# Substitutions in a minibinder against a Campylobacter DUF4376 protein

The target was a DUF4376 domain-containing protein from Campylobacter anatolicus, and the site was a helical surface with a hydrophobic middle and charged edges.

Target sequence: MKLYNIKDKKIEDIELININKSNMYVSFLNDDELVKNGYKRVVEEFYNGEINDSDEIIKEISQSETIYKITHKLKIKNLDELKEQKQKEFLEFFNKSIEKSTTNIEGIGQVDAGNQYLINISGLIAIAEHTNKNIDFMLANNEVVSLNLEQLNKVKAAIALKGAKLYQIKWRVFKDIKNAKTTDELNAISWSGEEIGVAQ

Starting minibinder: TEEIKAEILEIVEELLEELTEEEQEELRRLIEEFFTLIEEDNSEYGDAVFEIVEFLVEHREKFKKVDDEVDELIELLFELPERMMQ

Here is the predicted structure of the unmutated complex.
Amino acid sequence: MKLYNIKDKKIEDIELININKSNMYVSFLNDDELVKNGYKRVVEEFYNGEINDSDEIIKEISQSETIYKITHKLKIKNLDELKEQKQKEFLEFFNKSIEKSTTNIEGIGQVDAGNQYLINISGLIAIAEHTNKNIDFMLANNEVVSLNLEQLNKVKAAIALKGAKLYQIKWRVFKDIKNAKTTDELNAISWSGEEIGVAQ
Amino acid sequence: TEEIKAEILEIVEELLEELTEEEQEELRRLIEEFFTLIEEDNSEYGDAVFEIVEFLVEHREKFKKVDDEVDELIELLFELPERMMQ
Repeated sequence: MKLYNIKDKKIEDIELININKSNMYVSFLNDDELVKNGYKRVVEEFYNGEINDSDEIIKEISQSETIYKITHKLKIKNLDELKEQKQKEFLEFFNKSIEKSTTNIEGIGQVDAGNQYLINISGLIAIAEHTNKNIDFMLANNEVVSLNLEQLNKVKAAIALKGAKLYQIKWRVFKDIKNAKTTDELNAISWSGEEIGVAQ
Repeated sequence: TEEIKAEILEIVEELLEELTEEEQEELRRLIEEFFTLIEEDNSEYGDAVFEIVEFLVEHREKFKKVDDEVDELIELLFELPERMMQ
């Protein structure tokens, strides 16, 4: 039986101890009797989950008055740090890609759909409403077209739908990163500029 | 979180006034589905946001008097998932 020697601060494999000139089997002693004779009962809890080749098991020691407990845990080798790094890499890629995103509107053409273009279209709509005049608008190919209020609202709607699709991808990727339990799972998470920038 | 949900519901009530009974029921269903997915931390809440935005775009001609409210609703629909990721 494994017992923790309190004085010597080490674990010993002991079957018998001497008490009052008699050898006693330690298996017959309760926890308090063991402590009176200088020992704590050793309790080990093992890790029963999956282990990859790069994983490490660590020991955590805890003690009560009568128990010396060893808990074996999987060491998380910078998984949280790797997740944070991958989220940052994706966010930098996403922000750059959304600035270059485009969407096609039938009867008008291809328009830029980045965040600054959403702000710009709202301002143009306000001007068109105030002046009751068509607005010159630059397409993604640098052609200038004359748009009325109805057409400007179609552009705004198309930009809004593109934004919803792009953020759906962002939330998927962030969720996958958060849920990854191993470096292999984390490394399998991918994205592409084509998913975000879907140009026609 | 509960503040953003309350703001969403307040704006939705204004939009419902512009819709038919069938459209009102559909918008309420979409919003309830979104809230359920948010509370469950279910990755499908992104799909739910897209469906709501698609609904708003489909009926945009009905929202002419409340176009600022539509814009605000869309901002809130993005804000709630963004806060969950932090």

The binder had 86 residues, so every residue numbered above 100 here belongs to the target. At the start, binder helix 3 laid F50, V53 and V57 along target A157, L161, A164 and K165, while helix 4 set F78 against G163, A164, Y167 and W171. Binder Y45, V49, P81, E82 and M85 also gathered around W171. Salt bridges joined binder D41, D71 and E82 to target K175, K156 and K170, respectively.

All structures and outcomes came from computational prediction of the interface, and none was confirmed by experiment. Each mutant was made from the template, meaning the best design up to that point.

1. D41W, V53H and P81L gave a far poorer predicted binder. In the template, loop residue D41 had paired with target K175, V53 had rested on L161 and A164, and P81 had lain against W171. The mutant could not be placed reliably, so its contacts were unknown. A polar histidine on a hydrophobic patch was one plausible cause, though all three side chains had grown.

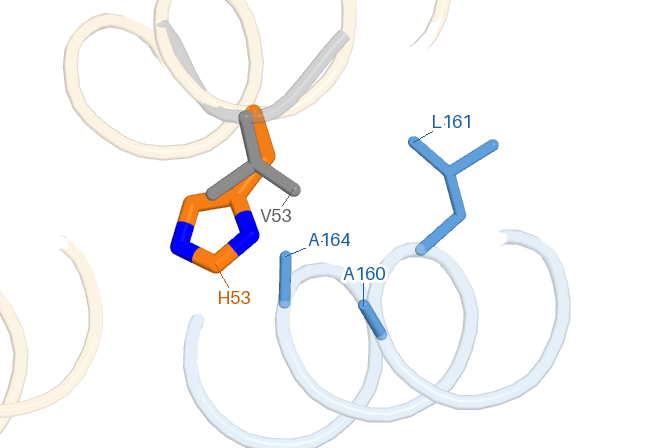
V53H near target A160, L161 and A164, with the mutant laid onto the template's pose, the old side chain gray, the new one orange and target residues blue. Throughout, dashed lines are the polar contacts of just the one model drawn; the text goes by what most predictions agree on, which may be fewer bonds.

2. E75M and F78Y, both in helix 4, improved the modelled interface, and this mutant became the template. M75 reached target N115, where the glutamate had made no lasting contact. Y78 kept its ring against A164, Y167 and W171, touched N115 and added a hydrogen bond to the A164 backbone. The hydroxyl may have anchored the ring, but its share could not be separated from the methionine's.

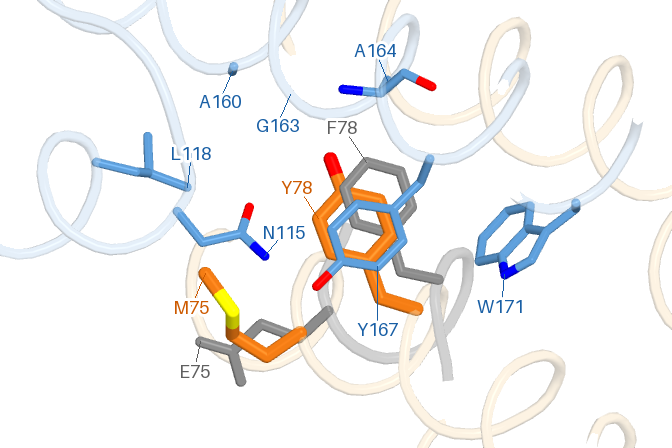
F78Y and E75M with target N115, A164, Y167 and W171.

3. With F50Y, R60Q and P81G, the design was predicted to bind more tightly, and all three were carried forward. In helix 3, Y50 covered target L161, A164 and K165 as the phenylalanine had, while Q60 traded the arginine's contact with A157 for a hydrogen bond to the N153 backbone. G81 only grazed W171, Y78 drew away from that ring, and M85 gained K170. The new hydrogen bond may have helped, as may removing a proline from helix 4.

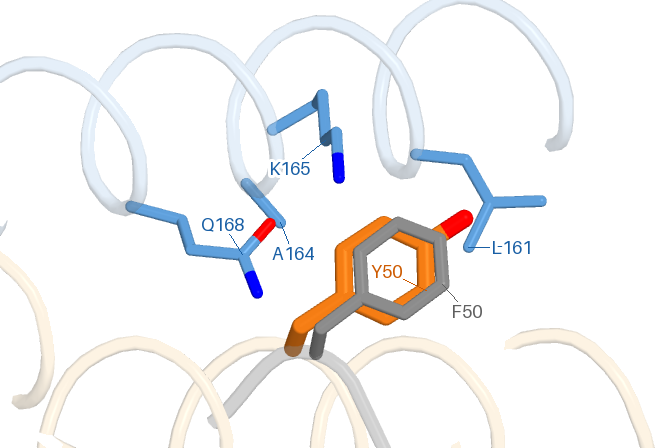
F50Y beside target L161, A164, K165 and Q168.

4. G46V, Q60L and G81F made the modelled interface deteriorate sharply. Both glycines had scarcely met the target, whereas V46 pressed on Q168 and W171, and F81 on Y167 and W171. L60 stayed against N153 without the hydrogen bond. Meanwhile binder V49 lost W171, E54 lost L161 and D41 lost its salt bridge, suggesting that the added bulk displaced neighbouring contacts.

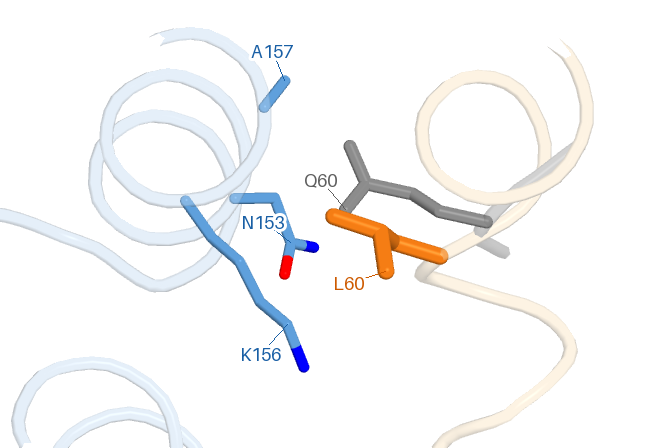
Q60L with target N153, K156 and A157.

5. D67G and M84Q left predicted binding about the same, and the template was retained. D67, early in helix 4, had by now formed a salt bridge with target K156, which glycine could not make. Q84 gave up a marginal contact with K175. Neither interaction seemed to contribute much.

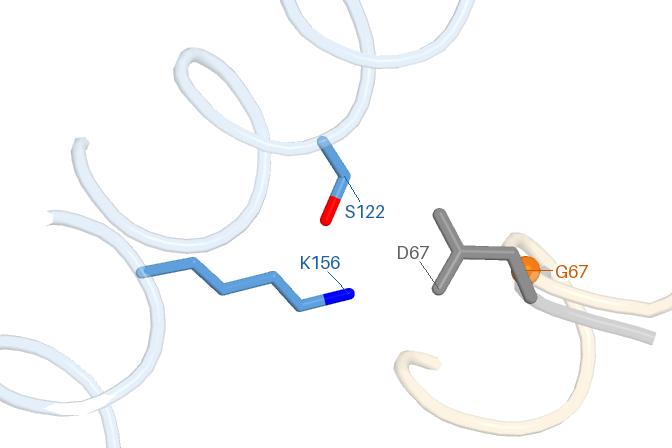
D67G near target S122 and K156.

6. The mutant carrying D41T, G81W and E82N was predicted to bind far more weakly, and no dependable placement emerged. In the template, D41 had paired with target K175, while E82 had paired with K170 and hydrogen-bonded to W171. Removing both charges while putting a tryptophan beside W171 probably disrupted this end of the site.

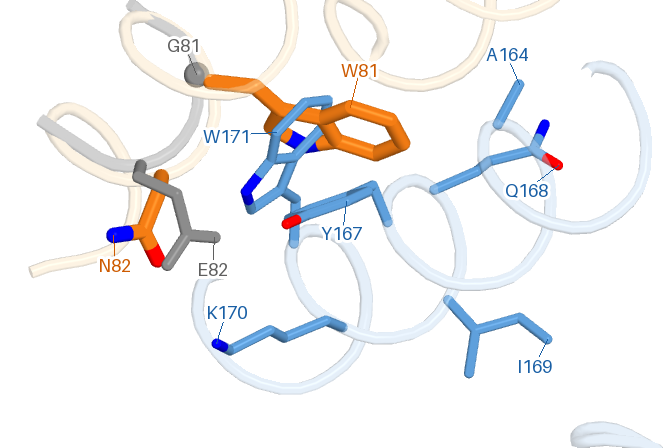
E82N and G81W near target Y167, K170 and W171, with the mutant laid onto the template's pose.

7. G46A, Y50T and Y78K produced a much poorer predicted binder. T50 hydrogen-bonded to target Q168 but no longer covered L161, A164 and K165. K78 held on to Y167 but lost N115 and A164, and A46 added a methyl group against Q168 and W171. New polar contacts apparently could not replace two aromatic rings over the hydrophobic middle, although crowding at position 46 may also have mattered.

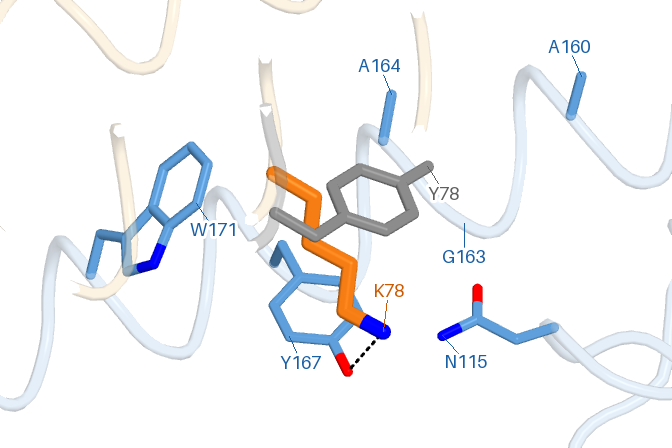
Y78K among target N115, A164, Y167 and W171.

8. D41Q, D67W and M75Y made no appreciable difference to the modelled interface and were not kept. The salt bridges from D41 to target K175 and from D67 to K156 disappeared. In exchange, W67 lay against I125, and Y75 reached I119 and hydrogen-bonded to the N115 backbone. Either the new packing offset the losses, or these peripheral contacts all counted for little.

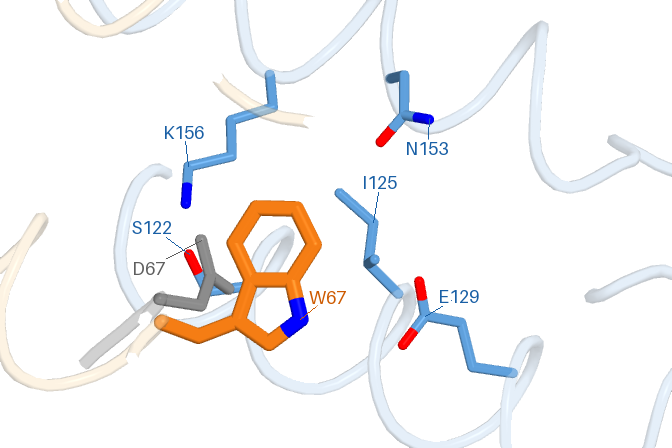
D67W with target S122, I125, E129 and K156.

9. After D47L, Q60N and E82I, predicted binding was far weaker. L47 could not keep the hydrogen bond to target Q168, and the shorter N60 fell almost out of reach of N153. I82 lay on Y167 and W171 but had no carboxylate for K170 or the indole NH. Each substitution removed polar bonding, and hydrophobic contact seemed a poor replacement.

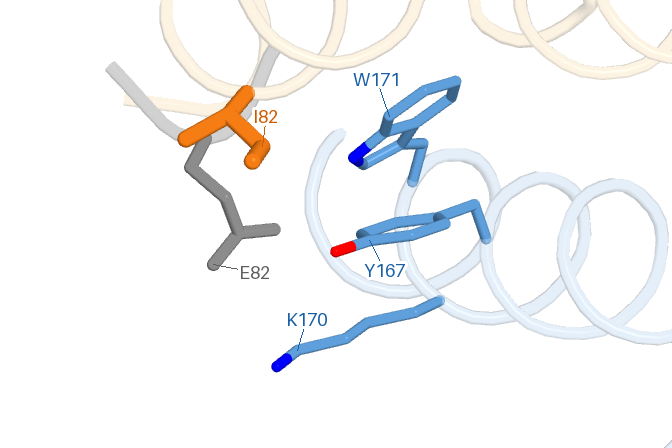
E82I beside target Y167, K170 and W171.

10. V49L, V53I and E82V yielded a far poorer predicted binder, whose position on the target was uncertain. V49 had sat against target W171, and V53 against A160 and A164. Alanines let helices approach closely, so even one extra carbon may have been too much. The loss of the E82 carboxylate was an equally plausible explanation.

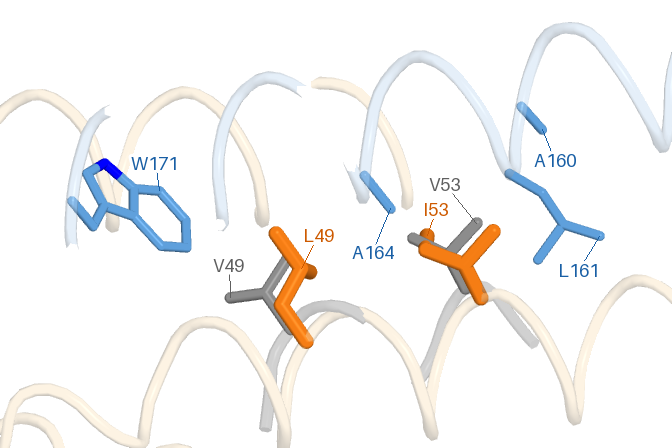
V53I and V49L with target A160, L161, A164 and W171.

11. D67S, L77F and E82D gave a better predicted binder, which became the template. The shorter D82 kept the salt bridge to target K170 and the hydrogen bond to W171 while shedding the glutamate's packing on Y167 and K170. Binder Y78 regained W171 and let go of N115. S67 gave up the bridge to K156, and F77, like the leucine, only brushed W171. A shorter acid may have let helix 4 settle more snugly, but no substitution was tested alone.

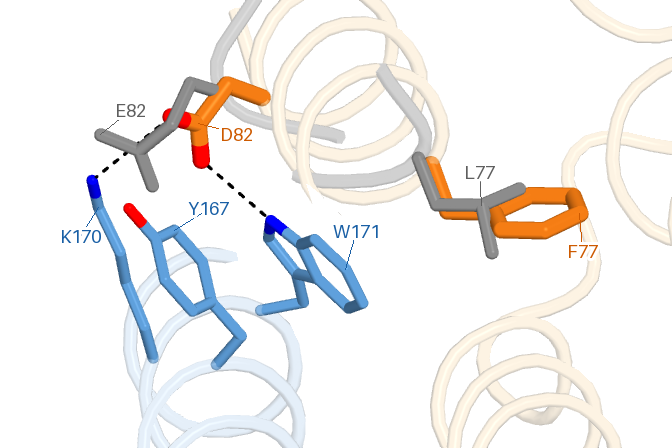
E82D and L77F near target Y167, K170 and W171.

12. E54D and K64R left the modelled interface about as good as before, so the template stood. D54 in helix 3 touched target L161 as the glutamate had. In the following loop, R64 added a salt bridge to the existing contact with E129. Exposed ion pairs compete with water, which may be why this one brought no gain.

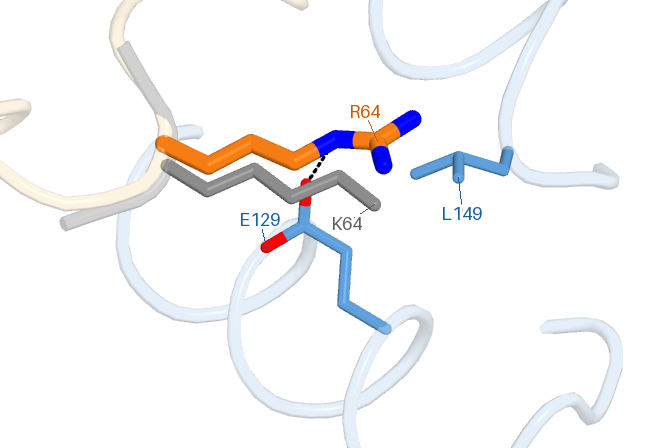
K64R with target E129 and L149.

13. With E54P and Y78H, the modelled interface deteriorated greatly. H78 still met target Y167 and W171 but lost both the packing and the backbone hydrogen bond at A164. P54 kept its contact with L161, yet binder V57 lost that residue and D71 lost a hydrogen bond to S122. Proline may have distorted helix 3, and the smaller, more polar imidazole probably filled the tyrosine's place poorly.

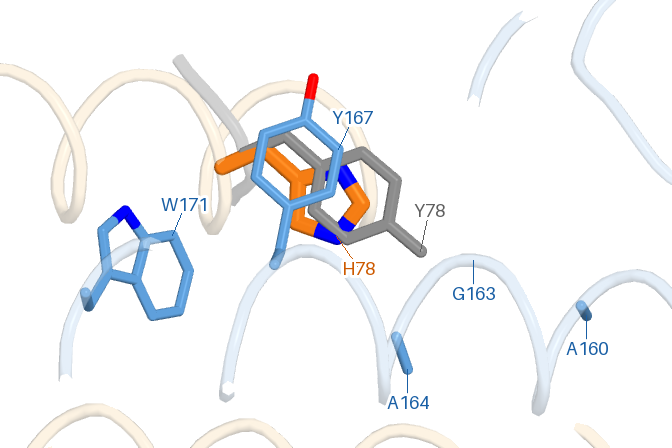
Y78H among target G163, A164, Y167 and W171.

14. The combination of K65G, M75E and G81P was predicted to bind more weakly. Loop position 65 made no persistent contact in either form, and position 75 only skimmed the target before and after. P81 rested on W171 but lost the backbone hydrogen bond that G81 made to it in this template, and binder M85 lost K170. This fitted a preference for glycine at 81 without isolating it.

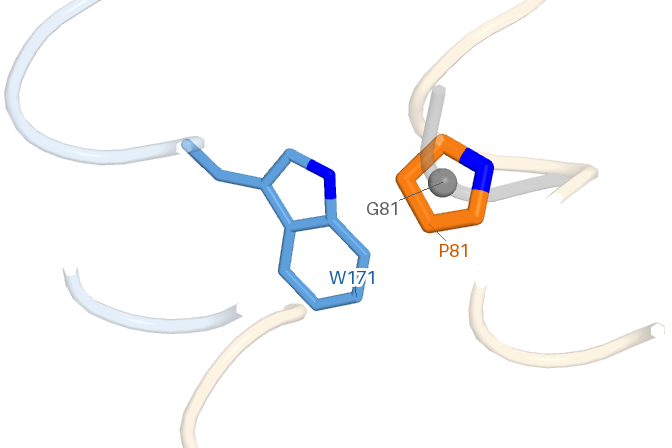
G81P beside target W171.

15. V49A, D71T and M75F gave an equivalent predicted binder and were not adopted. A49 still reached target W171. T71 kept the hydrogen bond to S122, replaced the K156 salt bridge with a hydrogen bond and touched L118, while F75 spread over N115, L118 and I119. As in mutant 8, an aromatic ring on this flank added contact without a net benefit.

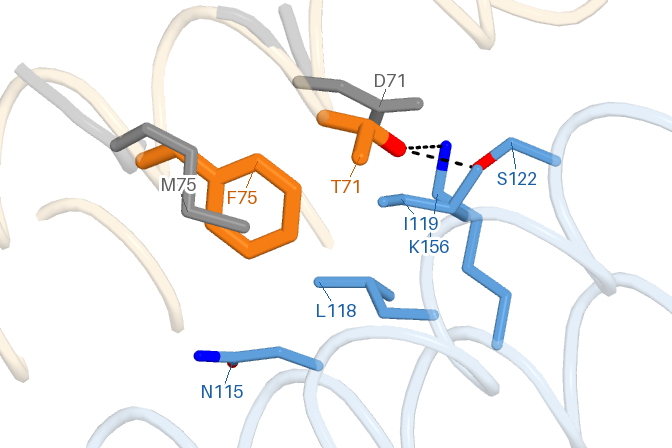
D71T and M75F with target N115, L118, I119, S122 and K156.

16. Y45K and D82V led to much weaker predicted binding. K45 in helix 3 still lay on target W171, but offered a flexible, charged chain in place of a ring. V82 touched Y167 and lost the bonds to K170 and W171. The D41 salt bridge and the G81 hydrogen bond went too. Removing an acid and adding a base probably suited this lysine-rich end of the site badly.

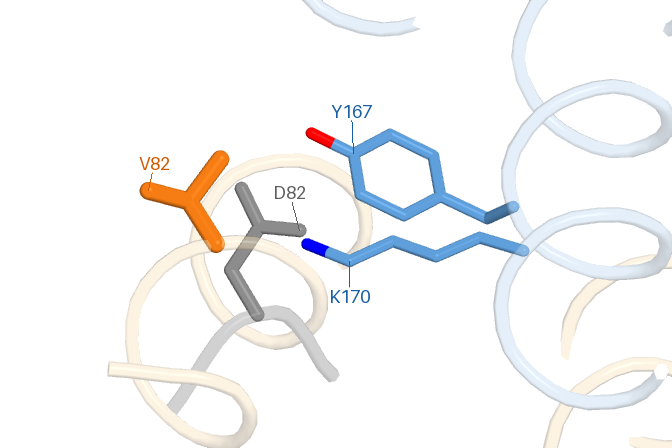
D82V near target Y167 and K170, with the template laid onto the mutant's pose.

17. Y50W and E54Y left predicted binding essentially unchanged, and the template was kept. W50 covered target L161, A164 and K165 just as the tyrosine had, and Y54 stayed on L161. This side of helix 3 appeared to have room for larger rings but little to gain from them.

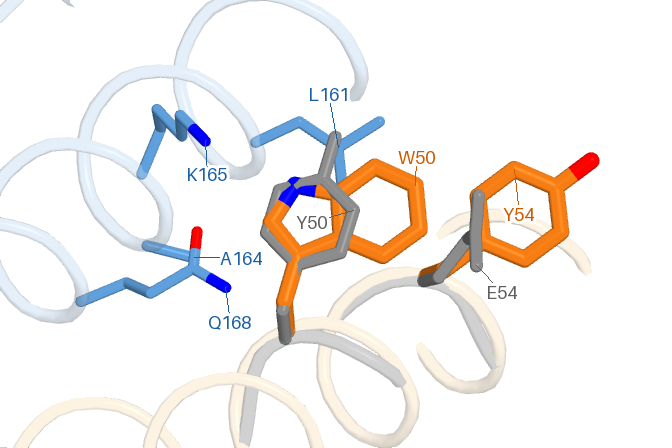
Y50W and E54Y with target L161, A164, K165 and Q168.

The best design overall was mutant 11, a far better predicted binder than the start, with a confidently modelled interface. It carried F50Y, R60Q, D67S, E75M, L77F, F78Y, P81G and E82D.

Final sequence: TEEIKAEILEIVEELLEELTEEEQEELRRLIEEFFTLIEEDNSEYGDAVYEIVEFLVEHQEKFKKVSDEVDELIMLFYELGDRMMQ

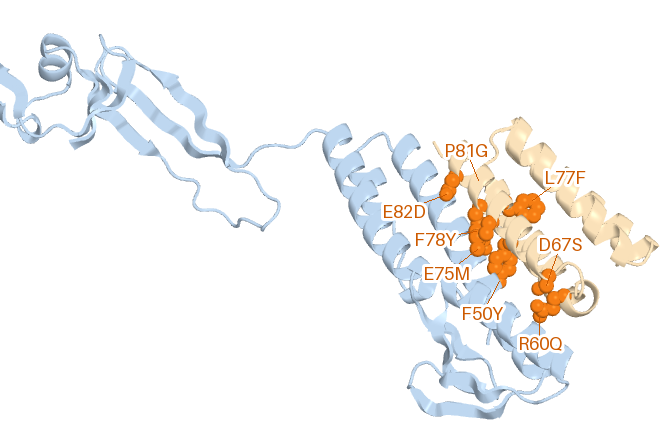
The final complex, with the target pale blue, the binder pale orange and the side chains that differ from the start shown as orange spheres.

Because substitutions always came in groups, the preferences at single positions remained inferences. Over the target's hydrophobic middle, the predictions favored an aromatic residue at binder position 50, compact valines at 53 and 57, and a tyrosine at 78 that could lie against Y167 and W171 while bonding to the A164 backbone. Around target W171, they favored packing from Y45, M85 and a small hydrophobic residue at 49, with glycines at 46 and 81 leaving room for the indole. The most consistent preference was for an acid at 82 to engage both K170 and W171, since every mutant without one was a far poorer predicted binder. Hydrogen bonds from D47 to Q168 and from Q60 to N153 completed the favored arrangement.

Binder positions 54, 64, 67, 71 and 75 accepted some variety, and extra contacts there brought no consistent gain. The predictions disfavored designs that added bulk at 46, 53 or 81, neutralized 82, replaced the rings at 45, 50 or 78 with smaller polar or charged side chains, or put proline into either contacting helix.